The target is peptide deformylase from the Parcubacteria group.

Target sequence: MMLPIITHPNPILRQKARELTREDILNPKFKKLMADMAETMLKKDGFGLAAPQINQSIRLVTVNNNGEIAVFLNPKILKKSWRKNIAEEGCLSIPNVFLPIKRHSTITLEFLNLAGDKQILKTKDLLARVLQHEIDHLDGILFIDKAEKIN

Starting binder sequence: MTVKTFTARARFTYIDKNGNEQSEIVRVLVEKDGDDVDVTFELAGERLTIDYDDLVKRGDKYEPKSPLSENAPKPADGKPILSYKLLPQA

Here is the predicted structure of the unmutated complex.
Amino acid sequence: MMLPIITHPNPILRQKARELTREDILNPKFKKLMADMAETMLKKDGFGLAAPQINQSIRLVTVNNNGEIAVFLNPKILKKSWRKNIAEEGCLSIPNVFLPIKRHSTITLEFLNLAGDKQILKTKDLLARVLQHEIDHLDGILFIDKAEKIN
Amino acid sequence: MTVKTFTARARFTYIDKNGNEQSEIVRVLVEKDGDDVDVTFELAGERLTIDYDDLVKRGDKYEPKSPLSENAPKPADGKPILSYKLLPQA
């Protein structure tokens, strides 16, 4: 089911989202929420979607990784490379705006998978960029906050 | 060997009929089969498909193979597409 996308300047986009508990993950409704988020992301031509963008202040992220849907629960960046790159980003909550954003080229990420198991991922370039963007959403940070710092 | 299909936004850079460089953001259909990627879109009212084998990646852009790919997609006025890149929305 398609979910409504929350648009800037709605206050939920500026909240720090809460961590998911084991109870949240085991709730039968959680599987439906993830499926609806993934569908919404894909139908809106998104490479990622964070739960605050669908009116849920929880630390849940979906990603389209080259046509593969991945889900990241309670994601936390453990390490960031010194090297950065610049590329255009958009945001489903700020329609029709694309801006060059500087991001870390490589990150190491800790998260829970759908089974609630802790995972470590080292990733770079596009996936690293998307994940940094989504984790910013979980902390109430929008990409427009970072466009003025390019140079 | 699973083909993966999704839609995305992409920026295309091309030369218009007046000789001016232009760019447009368009919705694209991406079809991925391993390392092979085909991108289908409408540009200037034409439906075009770009085959991965006709391109070389330069940074975050895809460009026709040099010197001139005769298979590179062209708008109706015959001007080639100079490059395209996927634009991540998140």
């Amino acid at each position: 089911m398609m979910l409504p996308i929350i648009t800037h300047p709605n206050p939920i986009l500026r909240q720090k989202a809460r961590e998911l508990t084991r109870e949240d993950i085991l709730n039968p409704k959680f599987k439906k929420l993830m499926a609806d988020m993934a569908e919404t992301m894909l139908k809106k031509d998104g490479f990622g979607l964070a739960a605050p963008q669908i009116n849920q202040s929880i630390r849940l992220v979906t990603v389209n990784n080259n046509g593969e849907i991945a889900v990241f629960l309670n994601p936390k960046i453990l390490k960031k490379s010194w090297r950065k790159n610049i590329a255009e980003e958009g945001c489903l909550s700020i329609p029709n705006v694309f801006l060059p954003i500087k991001r870390h080229s490589t990150i190491t990420l800790e998260f829970l998978n759908l089974a609630g198991d802790k995972q470590i991922l080292k990733t770079k370039d596009l996936l690293a960029r998307v994940l940094q963007h989504e984790i910013d959403h979980l902390d109430g940070i929008l990409f427009i906050d970072k466009a003025e710092k390019i140079n | 060997m699973t083909v993966k299909t999704f839609t995305a936004r992409a920026r295309f850079t091309y030369i218009d009929k007046n000789g001016n460089e232009q760019s447009e953001i368009v919705r694209v259909l991406v079809e991925k089969d391993g390392d092979d990627v085909d991108v289908t879109f409408e540009l200037a009212g034409e439906r075009l498909t770009i085959d991965y084998d006709d391109l070389v990646k330069r940074g975050d852009k895809y460009e026709p193979k040099s010197p001139l790919s005769e298979n590179a997609p062209k708008p109706a006025d015959g001007k080639p597409i100079l490059s395209y890149k996927l634009l991540p929305q998140a």

All structures and effects on binding here are computed estimates, and none has been tested experimentally.

## Variant 1: R27K+L87Q

The binder's R27 forms a salt bridge with target D45, and its L87 rests against target E88 and F98. Does predicted binding go up, go down or stay flat with R27K+L87Q?

Down, sharply. The model finds no reliable pose, so the new contacts are unknown. Lysine keeps the charge but changes the bridge's geometry, while glutamine puts a polar group beside an aromatic ring. Either could contribute.

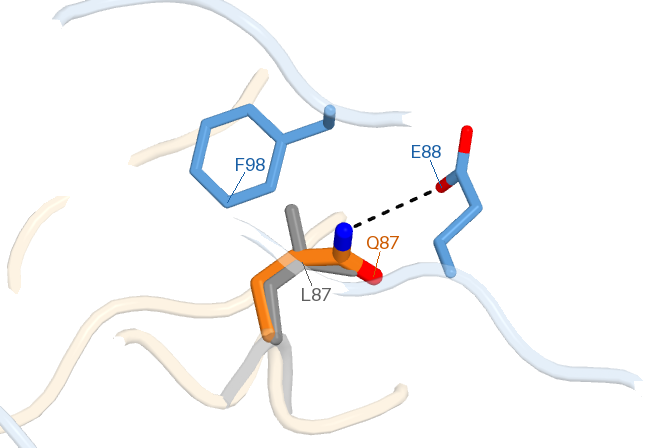
L87Q near target E88 and F98, with the old side chain gray, the new one orange and target residues blue. Each close-up shows one of several predicted models, with close polar atoms joined by dashes; the description keeps to bonds found in a majority of the models.

## Variant 2: R9T+R11N+Q89M

Binder R9 and R11 pair with target D45 and E88, respectively. Binder Q89 hydrogen-bonds to the backbone of target K44, D45, F47 and G48. Should you worry that R9T+R11N+Q89M might wreck binding?

Yes, binding is predicted to worsen greatly. No trustworthy pose emerges. Removing two positive charges that face acidic residues is a plausible cause, though the methionine's effect cannot be separated out.

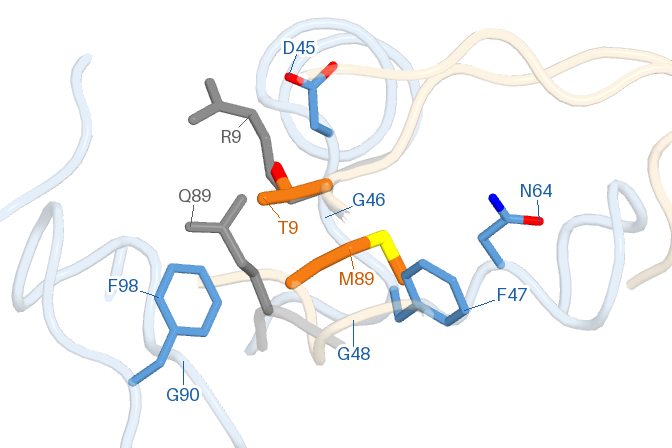
Q89M and R9T laid onto the earlier pose, near target D45, F47 and F98.

## Variant 3: L87M+P88E

Binder L87 touches target E88 and F98, while binder P88 nestles against target F47 and L126. What does L87M+P88E do to the strength of the complex?

It weakens the predicted complex severely, leaving the binder's placement uncertain. Swapping a rigid proline for a flexible, charged residue between hydrophobic neighbors may be the problem, but L87M could share the blame.

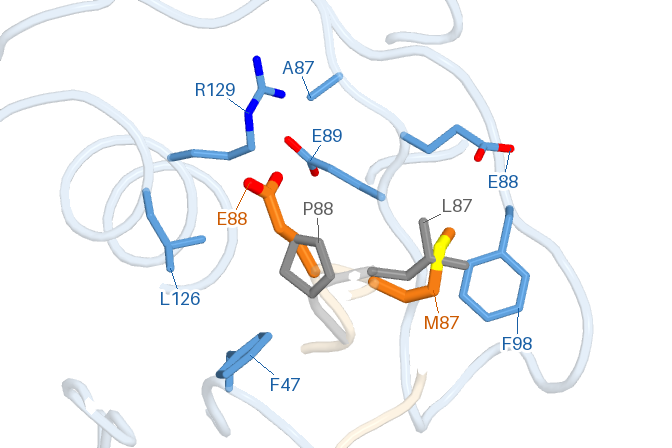
P88E and L87M near target F47, E88, F98 and L126.

## Variant 4: K32V

K32, on the binder's second strand, only grazes target N66. In which direction does K32V shift affinity?

Neither; predicted affinity is about unchanged, and the edit is not kept. Valine brushes target N66 just as lightly, which suggests the lysine's charge contributes little.

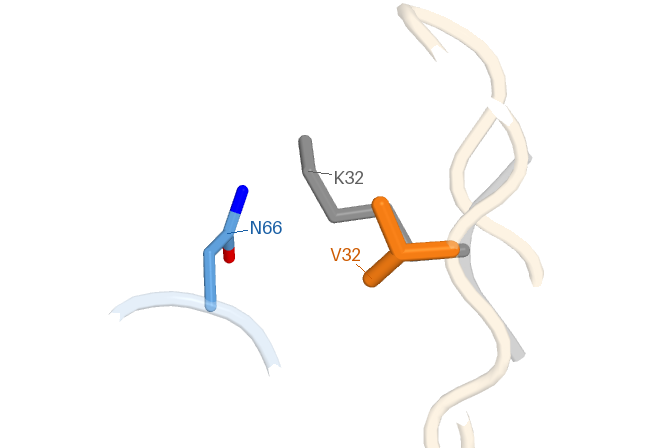
K32V beside target N66.

## Variant 5: D60S

D60 sits in a binder loop, in faint contact with target A87. What is the effect of D60S on binding?

Neutral, by prediction. Serine makes no lasting target contact, and the salt bridge from binder K85 to target E88 disappears, so that bridge seems dispensable.

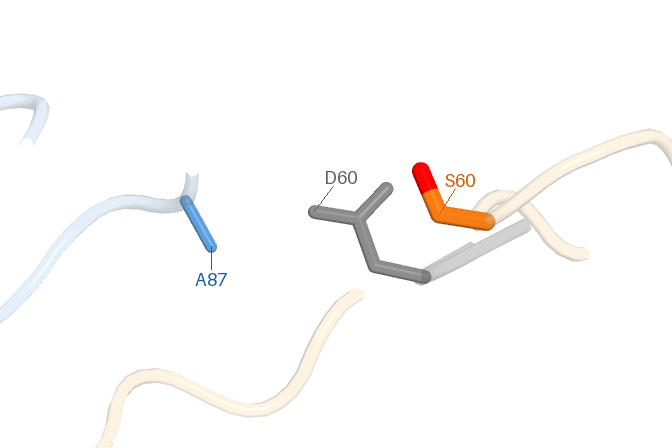
D60S beside target A87.

## Variant 6: K4M+K85R+A90R

Binder K4 and K85 pair with target E68 and E88, respectively. A90, the binder's last residue, tucks against target G48 and H133. Does K4M+K85R+A90R bind more tightly or more loosely than the best design so far?

Far more loosely, the model predicts, and it offers no dependable pose. Arginine may be too big for alanine's niche, and methionine cannot keep the salt bridge, but no edit is isolated. The starting design remains the best design so far.

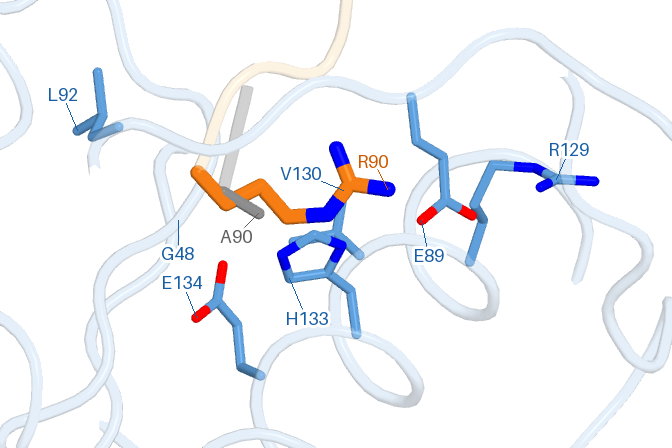
A90R among target G48, E89, V130, H133 and E134.

## Variant 7: K4R+D38T+K85R

Binder K4 lies against target G67 and pairs with target E68. Binder K85 pairs with target E88, while D38, on the binder's third strand, has no stable target contact. Is predicted binding up, down or flat with K4R+D38T+K85R?

Up, and all three edits carry forward. Both arginines keep the lysines' contacts, and T38 stays off the target. Arginine's broad charged group may engage glutamate better, but the unchanged contacts do not establish a cause.

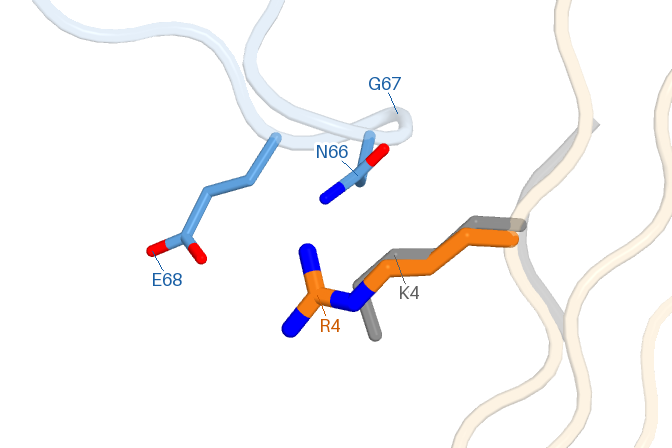
K4R near target N66, G67 and E68.

## Variant 8: P75L

P75 lies in a binder loop with no consistent target contact. Is there reason to fear that P75L spoils binding?

No, it is expected to enhance binding, and it joins the best design so far. Leucine does not engage the target either, so the contacts leave this gain unexplained.

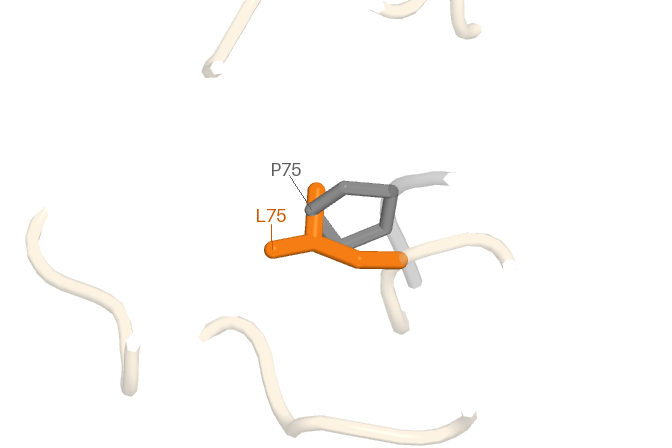
P75L, with no target residue close enough to draw.

## Variant 9: K32F+D51N

Binder K32 skims target N66, and D51, on the binder's fourth strand, makes no regular target contact. What does K32F+D51N do to the strength of the complex?

It strengthens the modeled complex, and both edits are kept. F32 lies against target N66 and G67, while N51 remains unengaged. Binder M1 and V3 gain backbone hydrogen bonds to target I69 and G67, respectively, although binder R4 loses its salt bridge and Q89 its bond to target K44. The ring may help seat the binder's N-terminus in a way valine cannot, but D51N could also contribute.

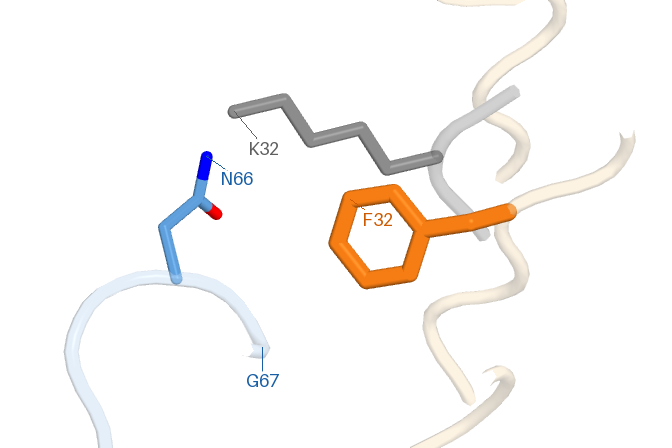
K32F beside target N66 and G67.

## Variant 10: A90F

Binder A90 touches target G48 and H133, and its backbone hydrogen-bonds to target Q53, G90, L92 and H133. Which way does A90F shift affinity?

Downward; predicted affinity drops steeply. The ring reaches target F47, E89, R129 and V130, but the contact with target G48 and the hydrogen bond to target H133 are lost. Its bulk probably disturbs the seating of the chain's end.

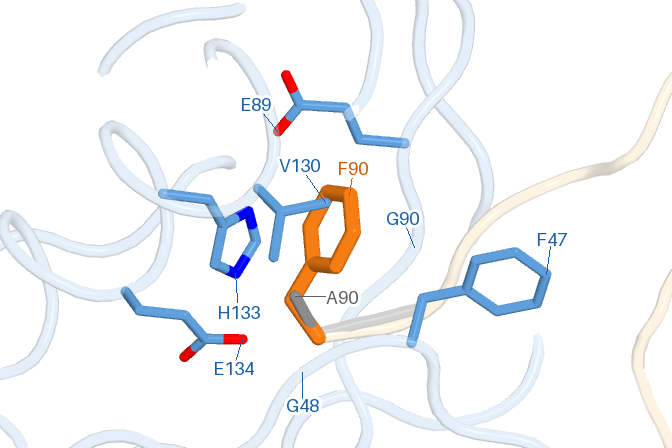
A90F among target F47, G48, E89, V130 and H133.

## Variant 11: A90I

Binder A90 presents just a methyl side chain where it meets target G48 and H133. How does A90I affect binding?

Negatively, by prediction. Isoleucine adds contacts with target E89, V130 and E134 but loses the hydrogen bond to target H133. Neighboring binder Q89 regains its bond to target K44 while losing those to target D45 and G48. The penalty is smaller than phenylalanine's, consistent with limited room.

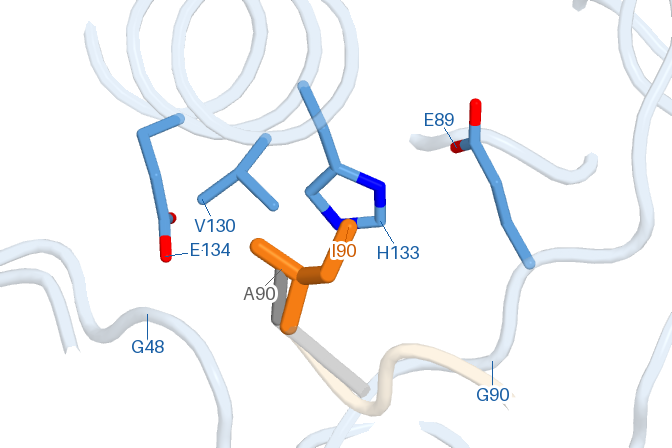
A90I among target G48, E89, V130, H133 and E134.

## Variant 12: F6R+A8H

On the binder's first strand, F6 covers target F47, N64, N66 and G67, and binder A8 also meets target F47. Does F6R+A8H bind more tightly or more loosely than the best design so far?

Much more loosely, according to the model. Both new residues touch target F47, and R6 hydrogen-bonds to target N66, but binder M1 and V3 lose their backbone bonds. Polar replacements probably suit this partly hydrophobic patch poorly, though their separate effects are unknown.

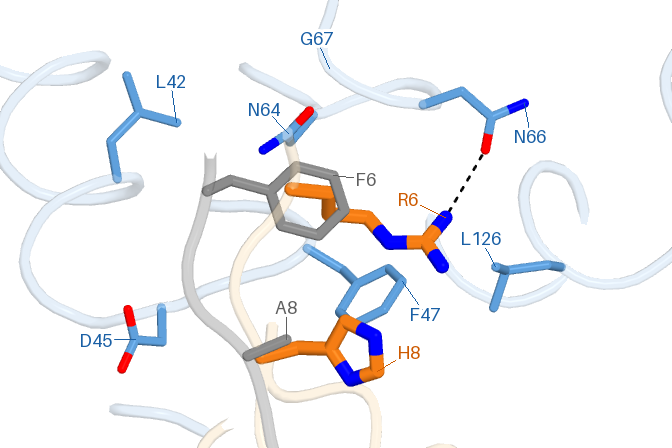
F6R and A8H near target F47, N64, N66 and G67.

## Variant 13: V3I+R27Y

Binder V3 sits against target G67 and I69, and binder R27 pairs with target D45. Does V3I+R27Y send predicted binding up or down, or leave it flat?

Down. I3 adds a contact with target L42. Y27 still touches target D45 but cannot form a salt bridge, and binder R9 and Q89 also lose their bonds to that aspartate. Disrupting this network likely outweighs any extra packing.

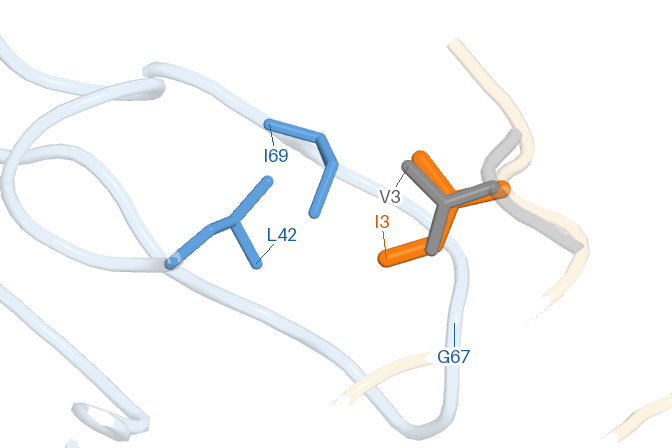
V3I near target L42, G67 and I69.

## Variant 14: Q89N

Binder Q89 hydrogen-bonds to the backbone of target D45, F47 and G48 and leans on target G90, L92 and F98. Should you worry about Q89N?

No, it is predicted to leave binding about the same, and it is not kept. The shorter asparagine loses the bonds to target D45 and G48 but gains one to target C91, while binder A90 loses its bond to target H133. The new bond and retained packing may offset these losses.

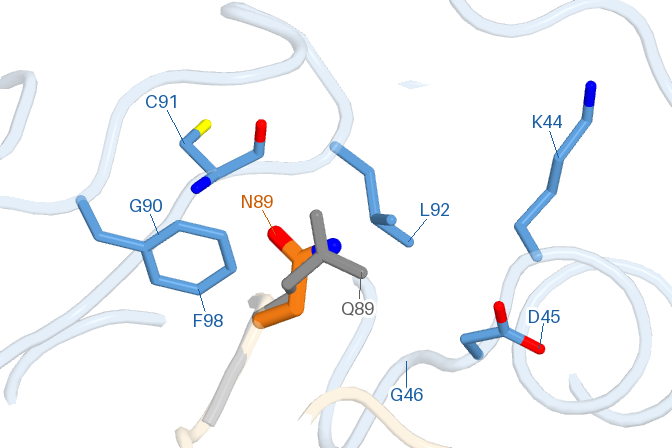
Q89N near target D45, G90, C91, L92 and F98.

## Variant 15: F6H+L86R

Binder F6 and L86, from the first and seventh strands, both press on target F47. What is the effect of F6H+L86R on binding?

Negative, the model predicts. Both replacements still touch target F47 and add hydrogen bonds to target N66, yet binder M1 and V3 again lose their backbone bonds. As with F6R+A8H, new polar contacts seem a poor trade for hydrophobic cover and a seated N-terminus.

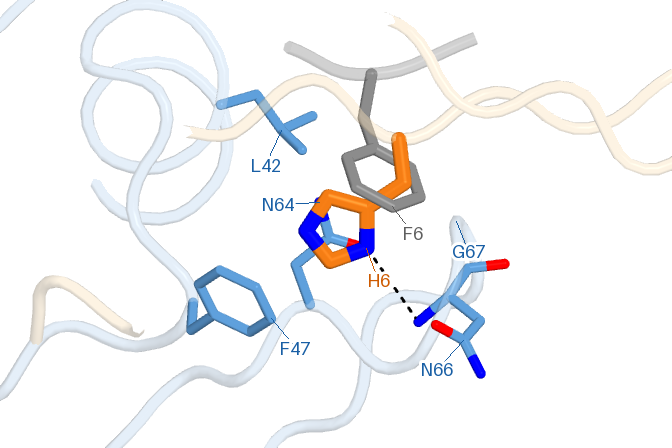
F6H near target F47, N64, N66 and G67.

## Variant 16: R11S+R27Q+Q89E

Binder R11 and R27 pair with target E88 and D45, respectively, and binder Q89 bonds to that aspartate's backbone. Is binding tighter or looser with R11S+R27Q+Q89E?

Far looser, by prediction, with no convincing pose. The edits remove two positive charges and add a negative one beside an acidic surface, so an electrostatic mismatch is a likely explanation.

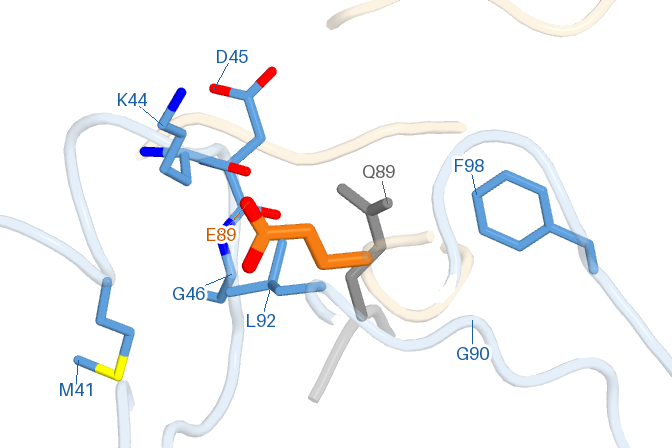
Q89E laid onto the earlier pose, near target K44, D45, L92 and F98.

## Variant 17: L29E+F32K+L43F

Binder F32 rests on target N66 and G67, while the binder's strand residues L29 and L43 have no sustained target contact. What does L29E+F32K+L43F do to the strength of the complex?

It weakens the predicted complex. K32 touches only target N66, and binder M1 and V3 lose their backbone bonds, although binder R4 and R85 regain salt bridges. This fits the idea that F32 supports the N-terminus, but binder E29 and F43, still off the target, could also disturb the fold.

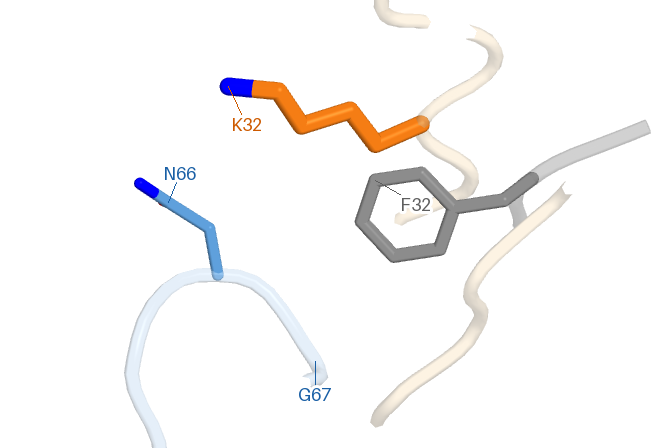
F32K beside target N66 and G67.

## Variant 18: M1R+Q89I

Binder M1 holds target I69 through packing and a backbone hydrogen bond. Binder Q89 bonds to target D45, F47 and G48 and touches target G90, L92 and F98. In which direction does M1R+Q89I shift affinity?

Neither; predicted affinity is about unchanged, and the edits are not kept. Binder R1 and V3 disengage, while binder R4 gains contacts with target N66, G67 and E68. I89 loses the bonds to target D45 and G48 but extends its packing to target C91. Gains and losses may cancel.

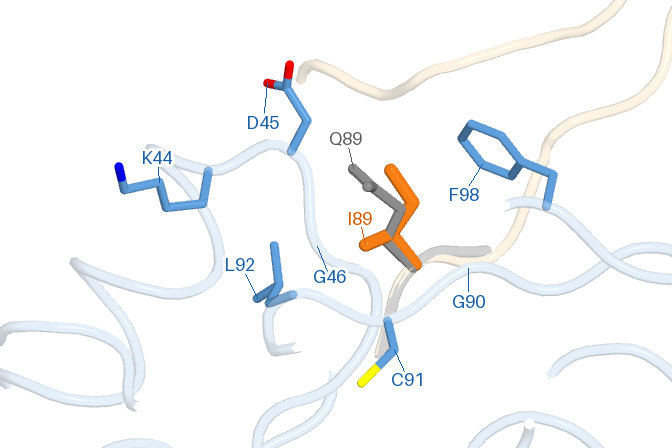
Q89I near target D45, G90, C91, L92 and F98.

## What this target wants

The best design overall comes from variant 9. It carries K4R+K32F+D38T+D51N+P75L+K85R and is predicted to bind far better than the starting design.

Final binder sequence: MTVRTFTARARFTYIDKNGNEQSEIVRVLVEFDGDDVTVTFELAGERLTINYDDLVKRGDKYEPKSPLSENAPKLADGKPILSYRLLPQA

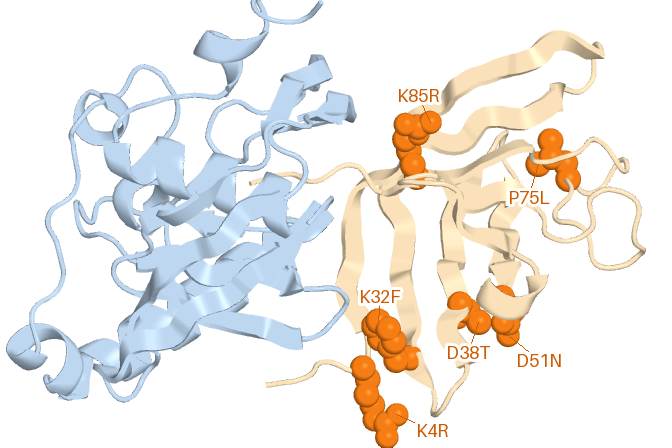
The final complex, with the target pale blue, the binder pale orange and side chains that differ from the start as orange spheres.

The predictions favor a binder whose C-terminal backbone hydrogen-bonds to target F47, G48, G90 and L92. Keep binder position 90 small, since alanine beats both isoleucine and phenylalanine. Binder L87 and P88 supply nonpolar packing, though they are only tested in combined edits. Position 89 is more tolerant, accepting asparagine or, alongside M1R, isoleucine.

They also favor arginines at binder positions 9, 11 and 27, facing target D45 and E88, and nonpolar binder F6, A8 and L86 around target F47. An aromatic ring at binder position 32 appears to help the N-terminus lie along target G67 and I69. P75L helps without a direct contact, and K4R+D38T+K85R helps as a group.

By these predictions, avoid bulk at the binder's last residue, loss of positive charge opposite target D45 and E88, and polar replacements around target F47, even when such edits add contacts.